A nanobody against a bacterial phosphatase domain, round by round

Our site is marked by an arginine that stands on a helix just after a run of acidic residues. It belongs to a bacterial protein containing a tyrosine-specific protein phosphatase domain, and our binder is a nanobody of 117 residues. Every structure and outcome here comes from computation, and none from experiment.

The target sequence is: MTDQTDGASFGCNWISLGNGRLTLWHRPGARAVSQLKAFGCDCILTLLSHREGAPAVGKLAELAGLEWVWLPLENGQPPRGSAAESILLALPALAERLNAGRSILVHCSAGIHRTGMVAYALLRWYGHDEDRALAIIGEMRAHTGEGIQRKQIDWGNETVPLGSRV

The starting nanobody is: DVQLVESGGGVVQPGGSLRLSCVASGYTSIVYIYGWYRQAPGKEREKVAHISKFGTTRYADSAKGRFTISRDESKNTVYLQMNSLRPEDTAAYYCRAVPARTPRDYWGQGTLVTVSS

This is the structural model for those sequences.
Amino acid sequence: MTDQTDGASFGCNWISLGNGRLTLWHRPGARAVSQLKAFGCDCILTLLSHREGAPAVGKLAELAGLEWVWLPLENGQPPRGSAAESILLALPALAERLNAGRSILVHCSAGIHRTGMVAYALLRWYGHDEDRALAIIGEMRAHTGEGIQRKQIDWGNETVPLGSRV
Amino acid sequence: DVQLVESGGGVVQPGGSLRLSCVASGYTSIVYIYGWYRQAPGKEREKVAHISKFGTTRYADSAKGRFTISRDESKNTVYLQMNSLRPEDTAAYYCRAVPARTPRDYWGQGTLVTVSS
């Protein structure tokens, strides 16, 4: 059972996944990053491109004593080639962190399309069917659940078919 | 827990319409998505449509343009309006409630739709 009250100050909720927790958010500013450890965060997964200033988030995470994982995505379009391969390689590594009890916050700029797409794929990795994964995403962050697009869901379904992992 | 009761099934001619209802009771506040599924004889159960608590809907390709999912929050009821029905729509139709914070599946008993001339 997850603690549904933890996200009130940030407008998002932690959801249990593996032995850890996952949540979703928009790009955090310096003040917010400084507060994430008290919020229960262990790790920030940044989906911003270099041009969008992802390394600045990384510096803030380091100063706050948080692990920083960078998976750059240019936009919310279904990725191809090396970008798609990068996500596929990242899924087991993220699952390993979650299974070790880590709490991970995933973000992009608005926390909707790229964030929703990666979160959906990770939930598929854990074996959730489409409706279950979408319910979990919406509970983590309402804006993400409302805004995730069909193409992002379809990419996750094609890339991480239900039952491909145990 | 959540209980689901479907109604509105029946026999209809091709081109006809039916409106299915799914009345939810119990701890319905935990439900994030309501869905309609169907199972024809000898086939696997397949998704038809869903509606989230935000009102976002999604349809299977076979249902797009003909079926409409909706909900009346005040009555805890989810509807499936089925228009332009075809013989291949013949199936048992089931309502599903999907909460975000429990792995439990909540399913109704089903309501039978038969489309035949």

Numbering runs sequentially along each chain, with no antibody scheme. That arginine is the target's Arg132, preceded by Asp129, Glu130 and Asp131. Farther along the helix come Leu134, Ala135, Gly138 and Glu139. The nanobody meets this surface with its three CDR loops and part of its framework. In each round we make substitutions in the best design so far, which we call the reference, and compare the result with it.

We begin with Arg58Lys in CDR2 and Arg101Lys in CDR3. Arg58 only grazes the target's Arg150. Arg101 hydrogen-bonds to the backbone of the target's Trp14, rests against Ile15 and Glu139, and forms a salt bridge with that glutamate. In terms of binding, the pair presumably makes the nanobody far inferior to the reference. The variant finds no reliable placement on the target. Lysine keeps the charge but lacks arginine's flat, hydrogen-bonding guanidinium group, which may matter at 101, though we cannot separate the two substitutions.

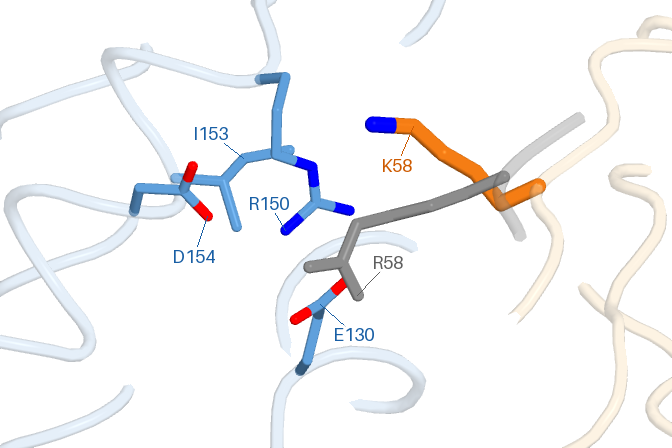
Arg58Lys beside the target's Glu130, Arg150, Ile153 and Asp154, with the old side chain gray, the new one orange and target residues blue. The close-ups each come from a single predicted structure, whose polar contacts are dashed; a bond that most other predictions lack is treated as absent in the text.

Next come Thr56Ile in CDR2 and Ala100Ser in CDR3. Thr56 brushes the target's Glu146, while Ala100 lies against Ala135 and Glu139. Checked in silico, this looks like a downgrade. The binding geometry is uncertain, so there are no new contacts to read. A hydroxyl may suit the spot beside Ala135 poorly, or isoleucine may be unwelcome near a glutamate.

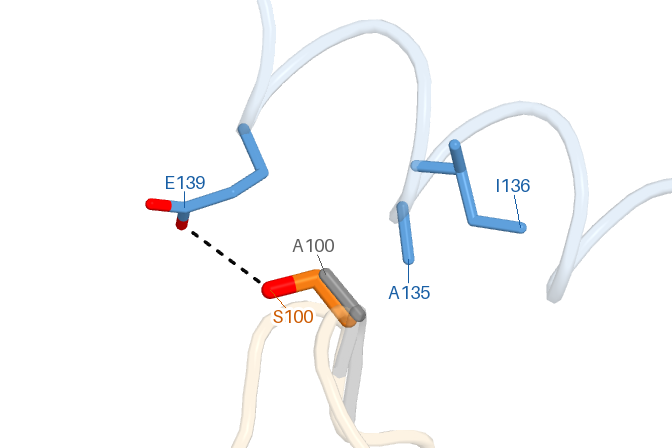
Ala100Ser with the target's Ala135, Ile136 and Glu139.

Round three tries Arg101Tyr, replacing the arginine that links the target's Trp14, Ile15 and Glu139. The substitution seems to hurt predicted binding. Again the model cannot settle on a complex. Tyrosine can pack and donate a hydrogen bond, but it has no positive charge to offer Glu139, which is a plausible cause.

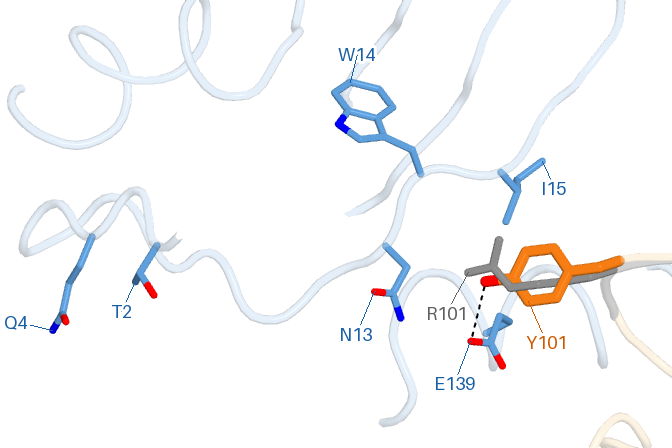
Arg101Tyr with nearby target residues, including Asn13, Trp14, Ile15 and Glu139.

Staying in CDR3, we make Thr102Ile. The threonine touches the target through a backbone hydrogen bond to Arg132. Judged against the reference, Thr102Ile confers greatly improved predicted binding, and this design becomes the reference. Ile102 keeps the backbone bond. The nanobody's His50 now packs against the target's Asp131, while Pro103 gives up its own backbone bond to Arg132. The isoleucine side chain gains no target contact, so the benefit is probably indirect, perhaps through the way the loop sits.

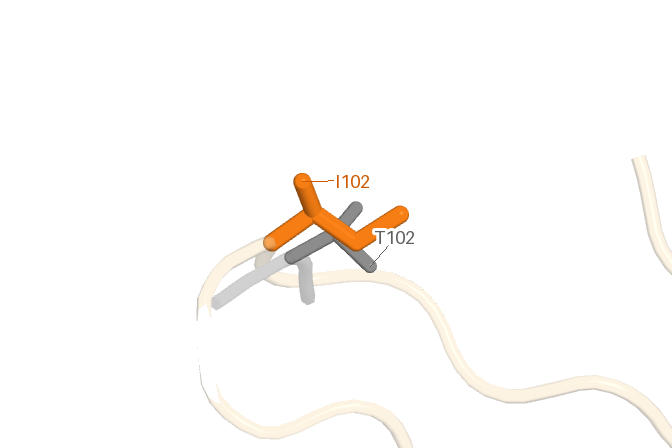
Thr102Ile, with no target residue close enough to be drawn.

Round five combines Ile33Pro in CDR1 with Arg58Asp. In our new reference, Ile33 nestles against the target's Asp131, Leu134 and Ala135, and Arg58 hydrogen-bonds to the backbone of Gly145 and Ile148. For binding, the two presumably leave the nanobody well below the reference. No trustworthy arrangement emerges. Proline restricts the backbone and offers a smaller packing surface, and aspartate cannot donate hydrogen bonds as arginine does. Either could be responsible.

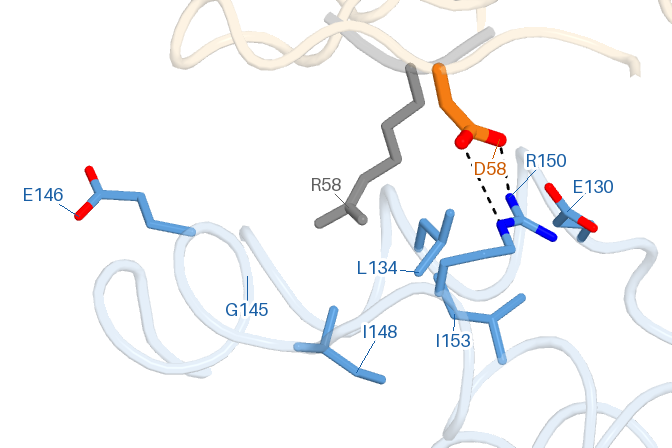
Arg58Asp with nearby target residues, including Glu130, Gly145, Glu146, Ile148 and Arg150.

Now consider Phe54Lys in CDR2, where the phenyl ring leans on the target's Ala142 and Glu146. In silico, it looks like a step down. Lys54 packs against Glu146 without forming a salt bridge, and the contact with Ala142 disappears. In this setting, the lysine apparently gives up nonpolar packing and gets little in return.

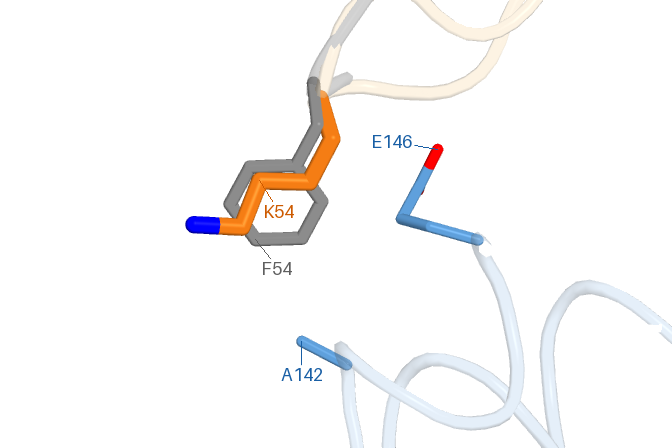
Phe54Lys with the target's Ala142 and Glu146.

Round seven is Pro103Asp, at a CDR3 residue that now just skims the target's Arg132. The substitution seems to hurt modelled binding badly. Asp103 hardly reaches the arginine either, and the nanobody's Lys53 loses its salt bridge to the target's Glu139. A close approach between like charges, the nanobody's Asp105 and the target's Asp129, also goes, but evidently does not compensate. Removing proline may loosen the loop without securing a new partner.

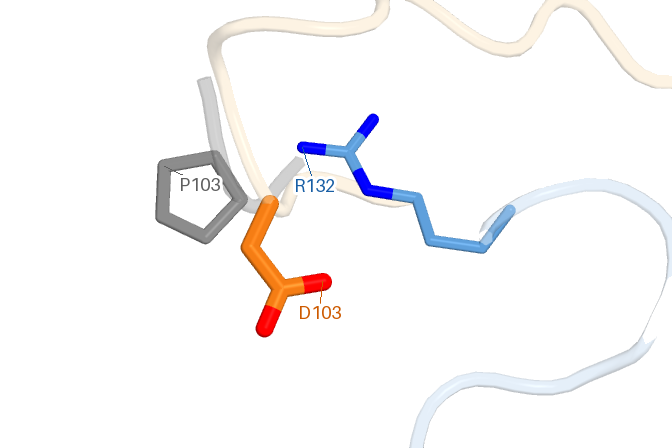
Pro103Asp with the target's Arg132.

At the base of CDR3, Arg96 makes a salt bridge with the target's Asp129, and we try Arg96Phe. Against the reference, it confers sharply diminished predicted binding. The variant cannot be placed with confidence. The likely trouble is that an uncharged ring has no way to pair with the aspartate.

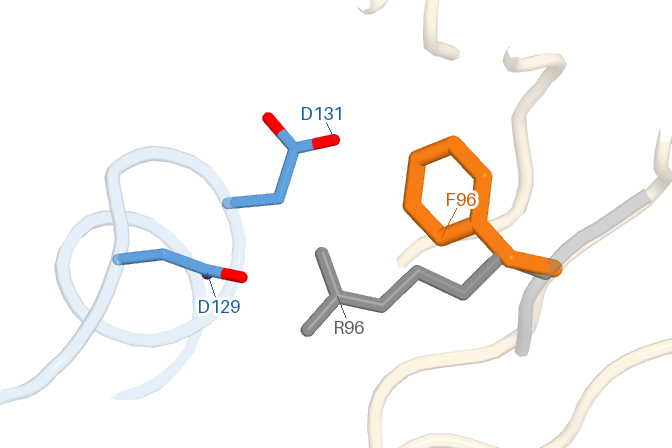
Arg96Phe, laid onto the earlier design's pose, with the target's Asp129 and Asp131.

Round nine pairs Tyr32Trp in CDR1 with Ser52Leu in CDR2. Tyr32 lies across the target's Ala135, Gly138 and Glu139 and hydrogen-bonds to the Gly138 backbone, while Ser52 makes only glancing contact with Glu146. As a binder, this variant is presumably much inferior to the reference. Its position on the target is unresolved. Both substitutions add bulk and remove a hydroxyl, so crowding or a lost hydrogen bond could be at work, and we cannot single out either residue.

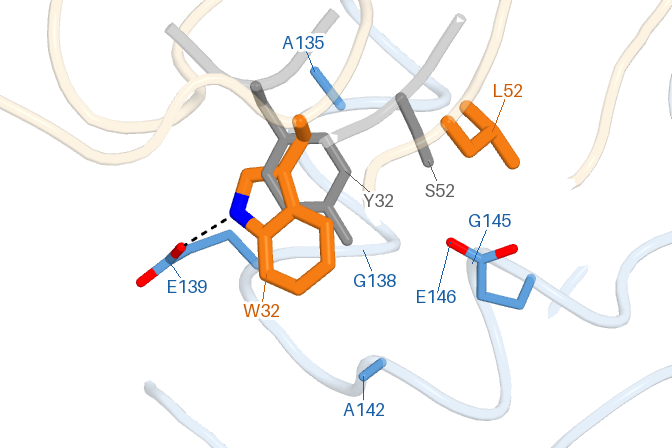
Tyr32Trp and Ser52Leu with the target's Ala135, Gly138, Glu139, Ala142, Gly145 and Glu146.

Then we have Thr57Ala, at a CDR2 residue with no persistent target contact. Checked computationally, it looks like a major downgrade. Alanine makes no steady contact either, but its neighbour Arg58 loses the hydrogen bond to the target's Gly145 backbone. Threonine favours an extended backbone, so it may help hold that arginine in place.

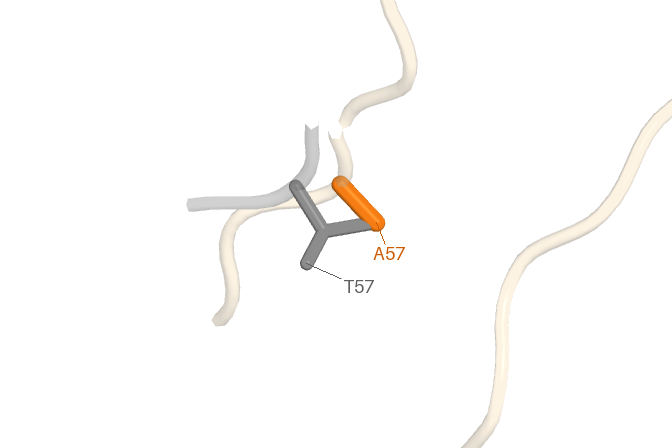
Thr57Ala, with no target residue near enough to appear.

Round eleven makes Val98Leu in CDR3, where valine sits against the target's Asp131 and Arg132. In the prediction, this seems to do considerable harm. Leu98 keeps Asp131 but no longer packs on Arg132. The nanobody's Ile33 and His50 also lose their packing against Asp131, and Ala100 comes away from Ala135. The longer side chain probably props open a snug interface.

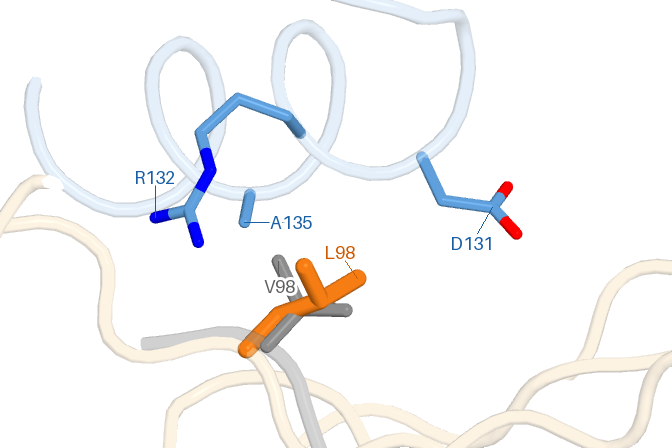
Val98Leu with the target's Asp131, Arg132 and Ala135.

Now we take Ile30Leu in CDR1 together with Pro103Asp. Ile30 has no lasting contact with the target, and Pro103 still only skims Arg132. Judged against the reference, the pair confers improved predicted binding, and we carry both forward. Leu30 stays off the target, but this time Asp103 forms a salt bridge with Arg132. Recall that Pro103Asp alone fares much worse on this same reference. Leu30 therefore makes the difference when the aspartate is present, although its contacts do not tell us how, and we have no result for Leu30 alone.

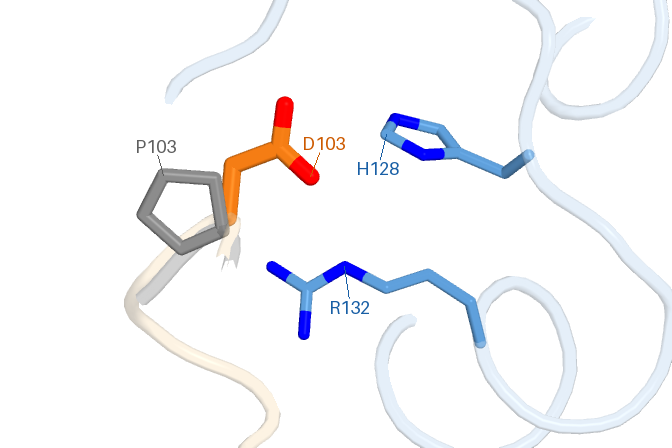
Pro103Asp with the target's His128 and Arg132.

Round thirteen is Lys53Arg, at the CDR2 lysine that forms a salt bridge with the target's Glu139. In terms of binding, it presumably makes the nanobody far weaker than the reference. Yet Arg53 keeps the salt bridge, so the contacts do not explain the drop. Perhaps the broader guanidinium fits less well at a glutamate already shared with the nanobody's Arg101.

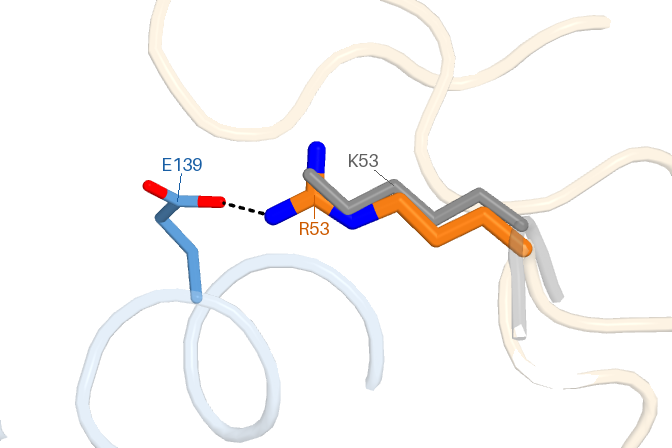
Lys53Arg with the target's Glu139.

We return to CDR3 for Arg101His, where the arginine still engages the target's Trp14 backbone, Ile15 and Glu139. In silico, this looks like a downgrade. His101 hydrogen-bonds to Glu139 and packs against it, but the salt bridge and the contacts with Trp14 and Ile15 are gone. Taken with the lysine and tyrosine variants, this suggests that the position needs arginine's combination of reach, charge and hydrogen bonding.

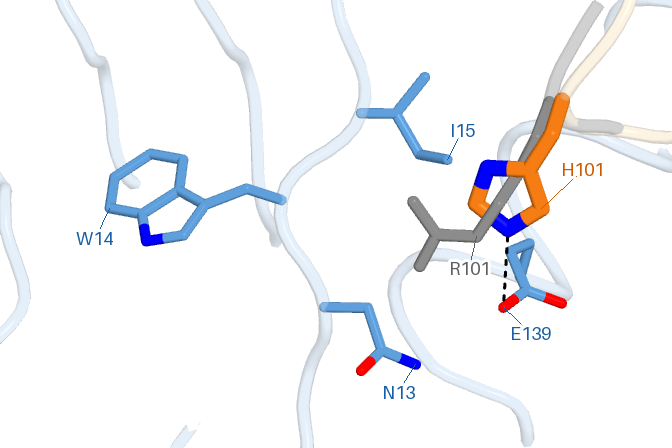
Arg101His with the target's Asn13, Trp14, Ile15 and Glu139.

Round fifteen tries Lys53His, again at the lysine paired with the target's Glu139. The substitution seems to hurt predicted binding a great deal. His53 makes no sustained target contact, and the nanobody's Arg101 loses its hydrogen bond to the Trp14 backbone. Histidine is shorter and mostly neutral. Since arginine also does poorly here, I infer that both the charge and the slender shape of lysine matter.

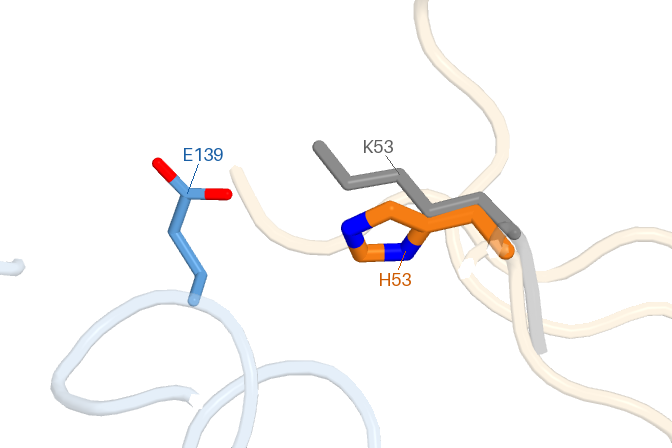
Lys53His with the target's Glu139.

Next we revisit Phe54Lys. In the current reference, which carries Leu30 and Asp103, Phe54 only brushes the target's Ala142 and Glu146. Against that reference, the substitution confers improved modelled binding, and it is carried forward. Lys54 now packs against Ala142, the very contact it lacks in round six. It may be that the ring has less to lose in this background, while the lysine's hydrocarbon stem finds a place to rest. Its charge could suit the acidic surroundings, though no salt bridge appears.

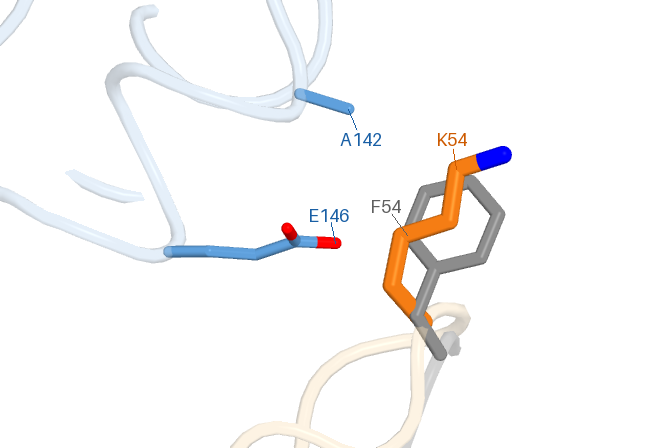
Phe54Lys in the design carrying Leu30 and Asp103, with the target's Ala142 and Glu146.

Round seventeen is Arg96Gly, removing the side chain that pairs with the target's Asp129. For binding, this presumably leaves the nanobody inferior to the reference. Gly96 has no steady contact, and the loss spreads to the target's Asp131: the nanobody's Ile33 stops packing against it, and His50 loses both its packing and its hydrogen bond. With phenylalanine also faring poorly, the salt bridge looks like an anchor for this part of the interface.

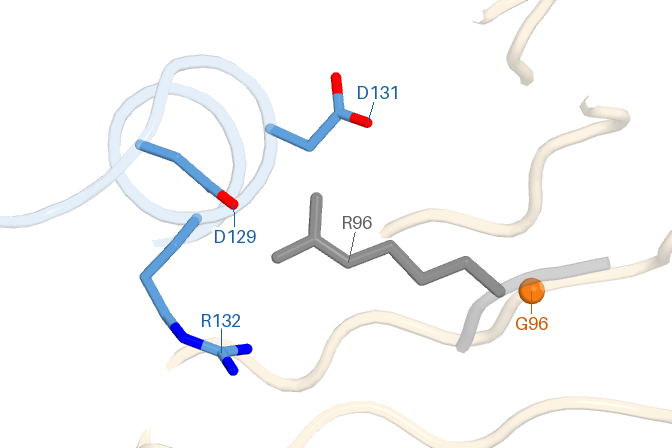
Arg96Gly with the target's Asp129, Asp131 and Arg132.

The best design overall is the one from round sixteen, carrying Ile30Leu, Phe54Lys, Thr102Ile and Pro103Asp. It is predicted to bind far better than the starting nanobody, and its interface is modelled with confidence.

Its sequence is: DVQLVESGGGVVQPGGSLRLSCVASGYTSLVYIYGWYRQAPGKEREKVAHISKKGTTRYADSAKGRFTISRDESKNTVYLQMNSLRPEDTAAYYCRAVPARIDRDYWGQGTLVTVSS

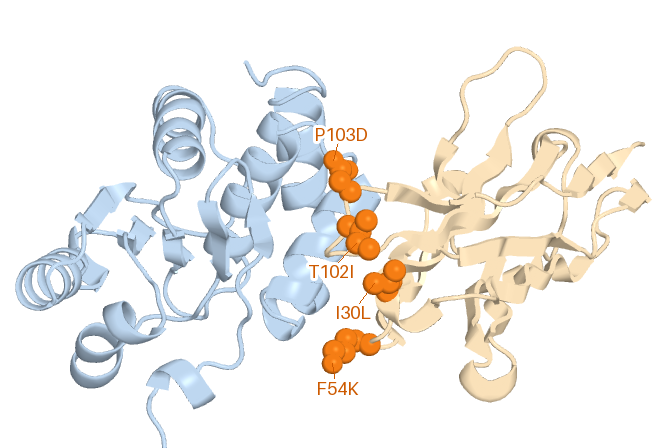
The whole final complex, with the target pale blue, the nanobody pale orange and the side chains that differ from the start as orange spheres.

So what does this target want? The predictions favour a binder that surrounds the target's Arg132 with CDR3, using backbone hydrogen bonds from Pro99 and Ile102 and salt bridges from Asp103 and Asp105. They favour positive partners for the target's acids: Arg96 for Asp129, framework Lys47 for Glu130 and Asp131, and Lys53 and Arg101 for Glu139, with Arg101 also reaching Trp14 and Ile15. The nanobody's Tyr37 and His50 hydrogen-bond to Asp131, and Arg58 to the backbone of Gly145 and Ile148. Like Lys47 and Asp105, Tyr37 and His50 are never varied, so their roles rest on the modelled contacts alone.

Along the helix, the predictions favour close packing by the nanobody's Tyr32, Ile33, Val98 and Ala100, though only Val98 is tested by itself. Away from direct side-chain contact, they prefer isoleucine at 102 and threonine at 57. Asp103 is favoured only alongside Leu30, and Lys54 only with both in place. They argue against lengthening the side chain at 98, removing the positive charge at 53, 96 or 101, and assuming that lysine and arginine can stand in for each other.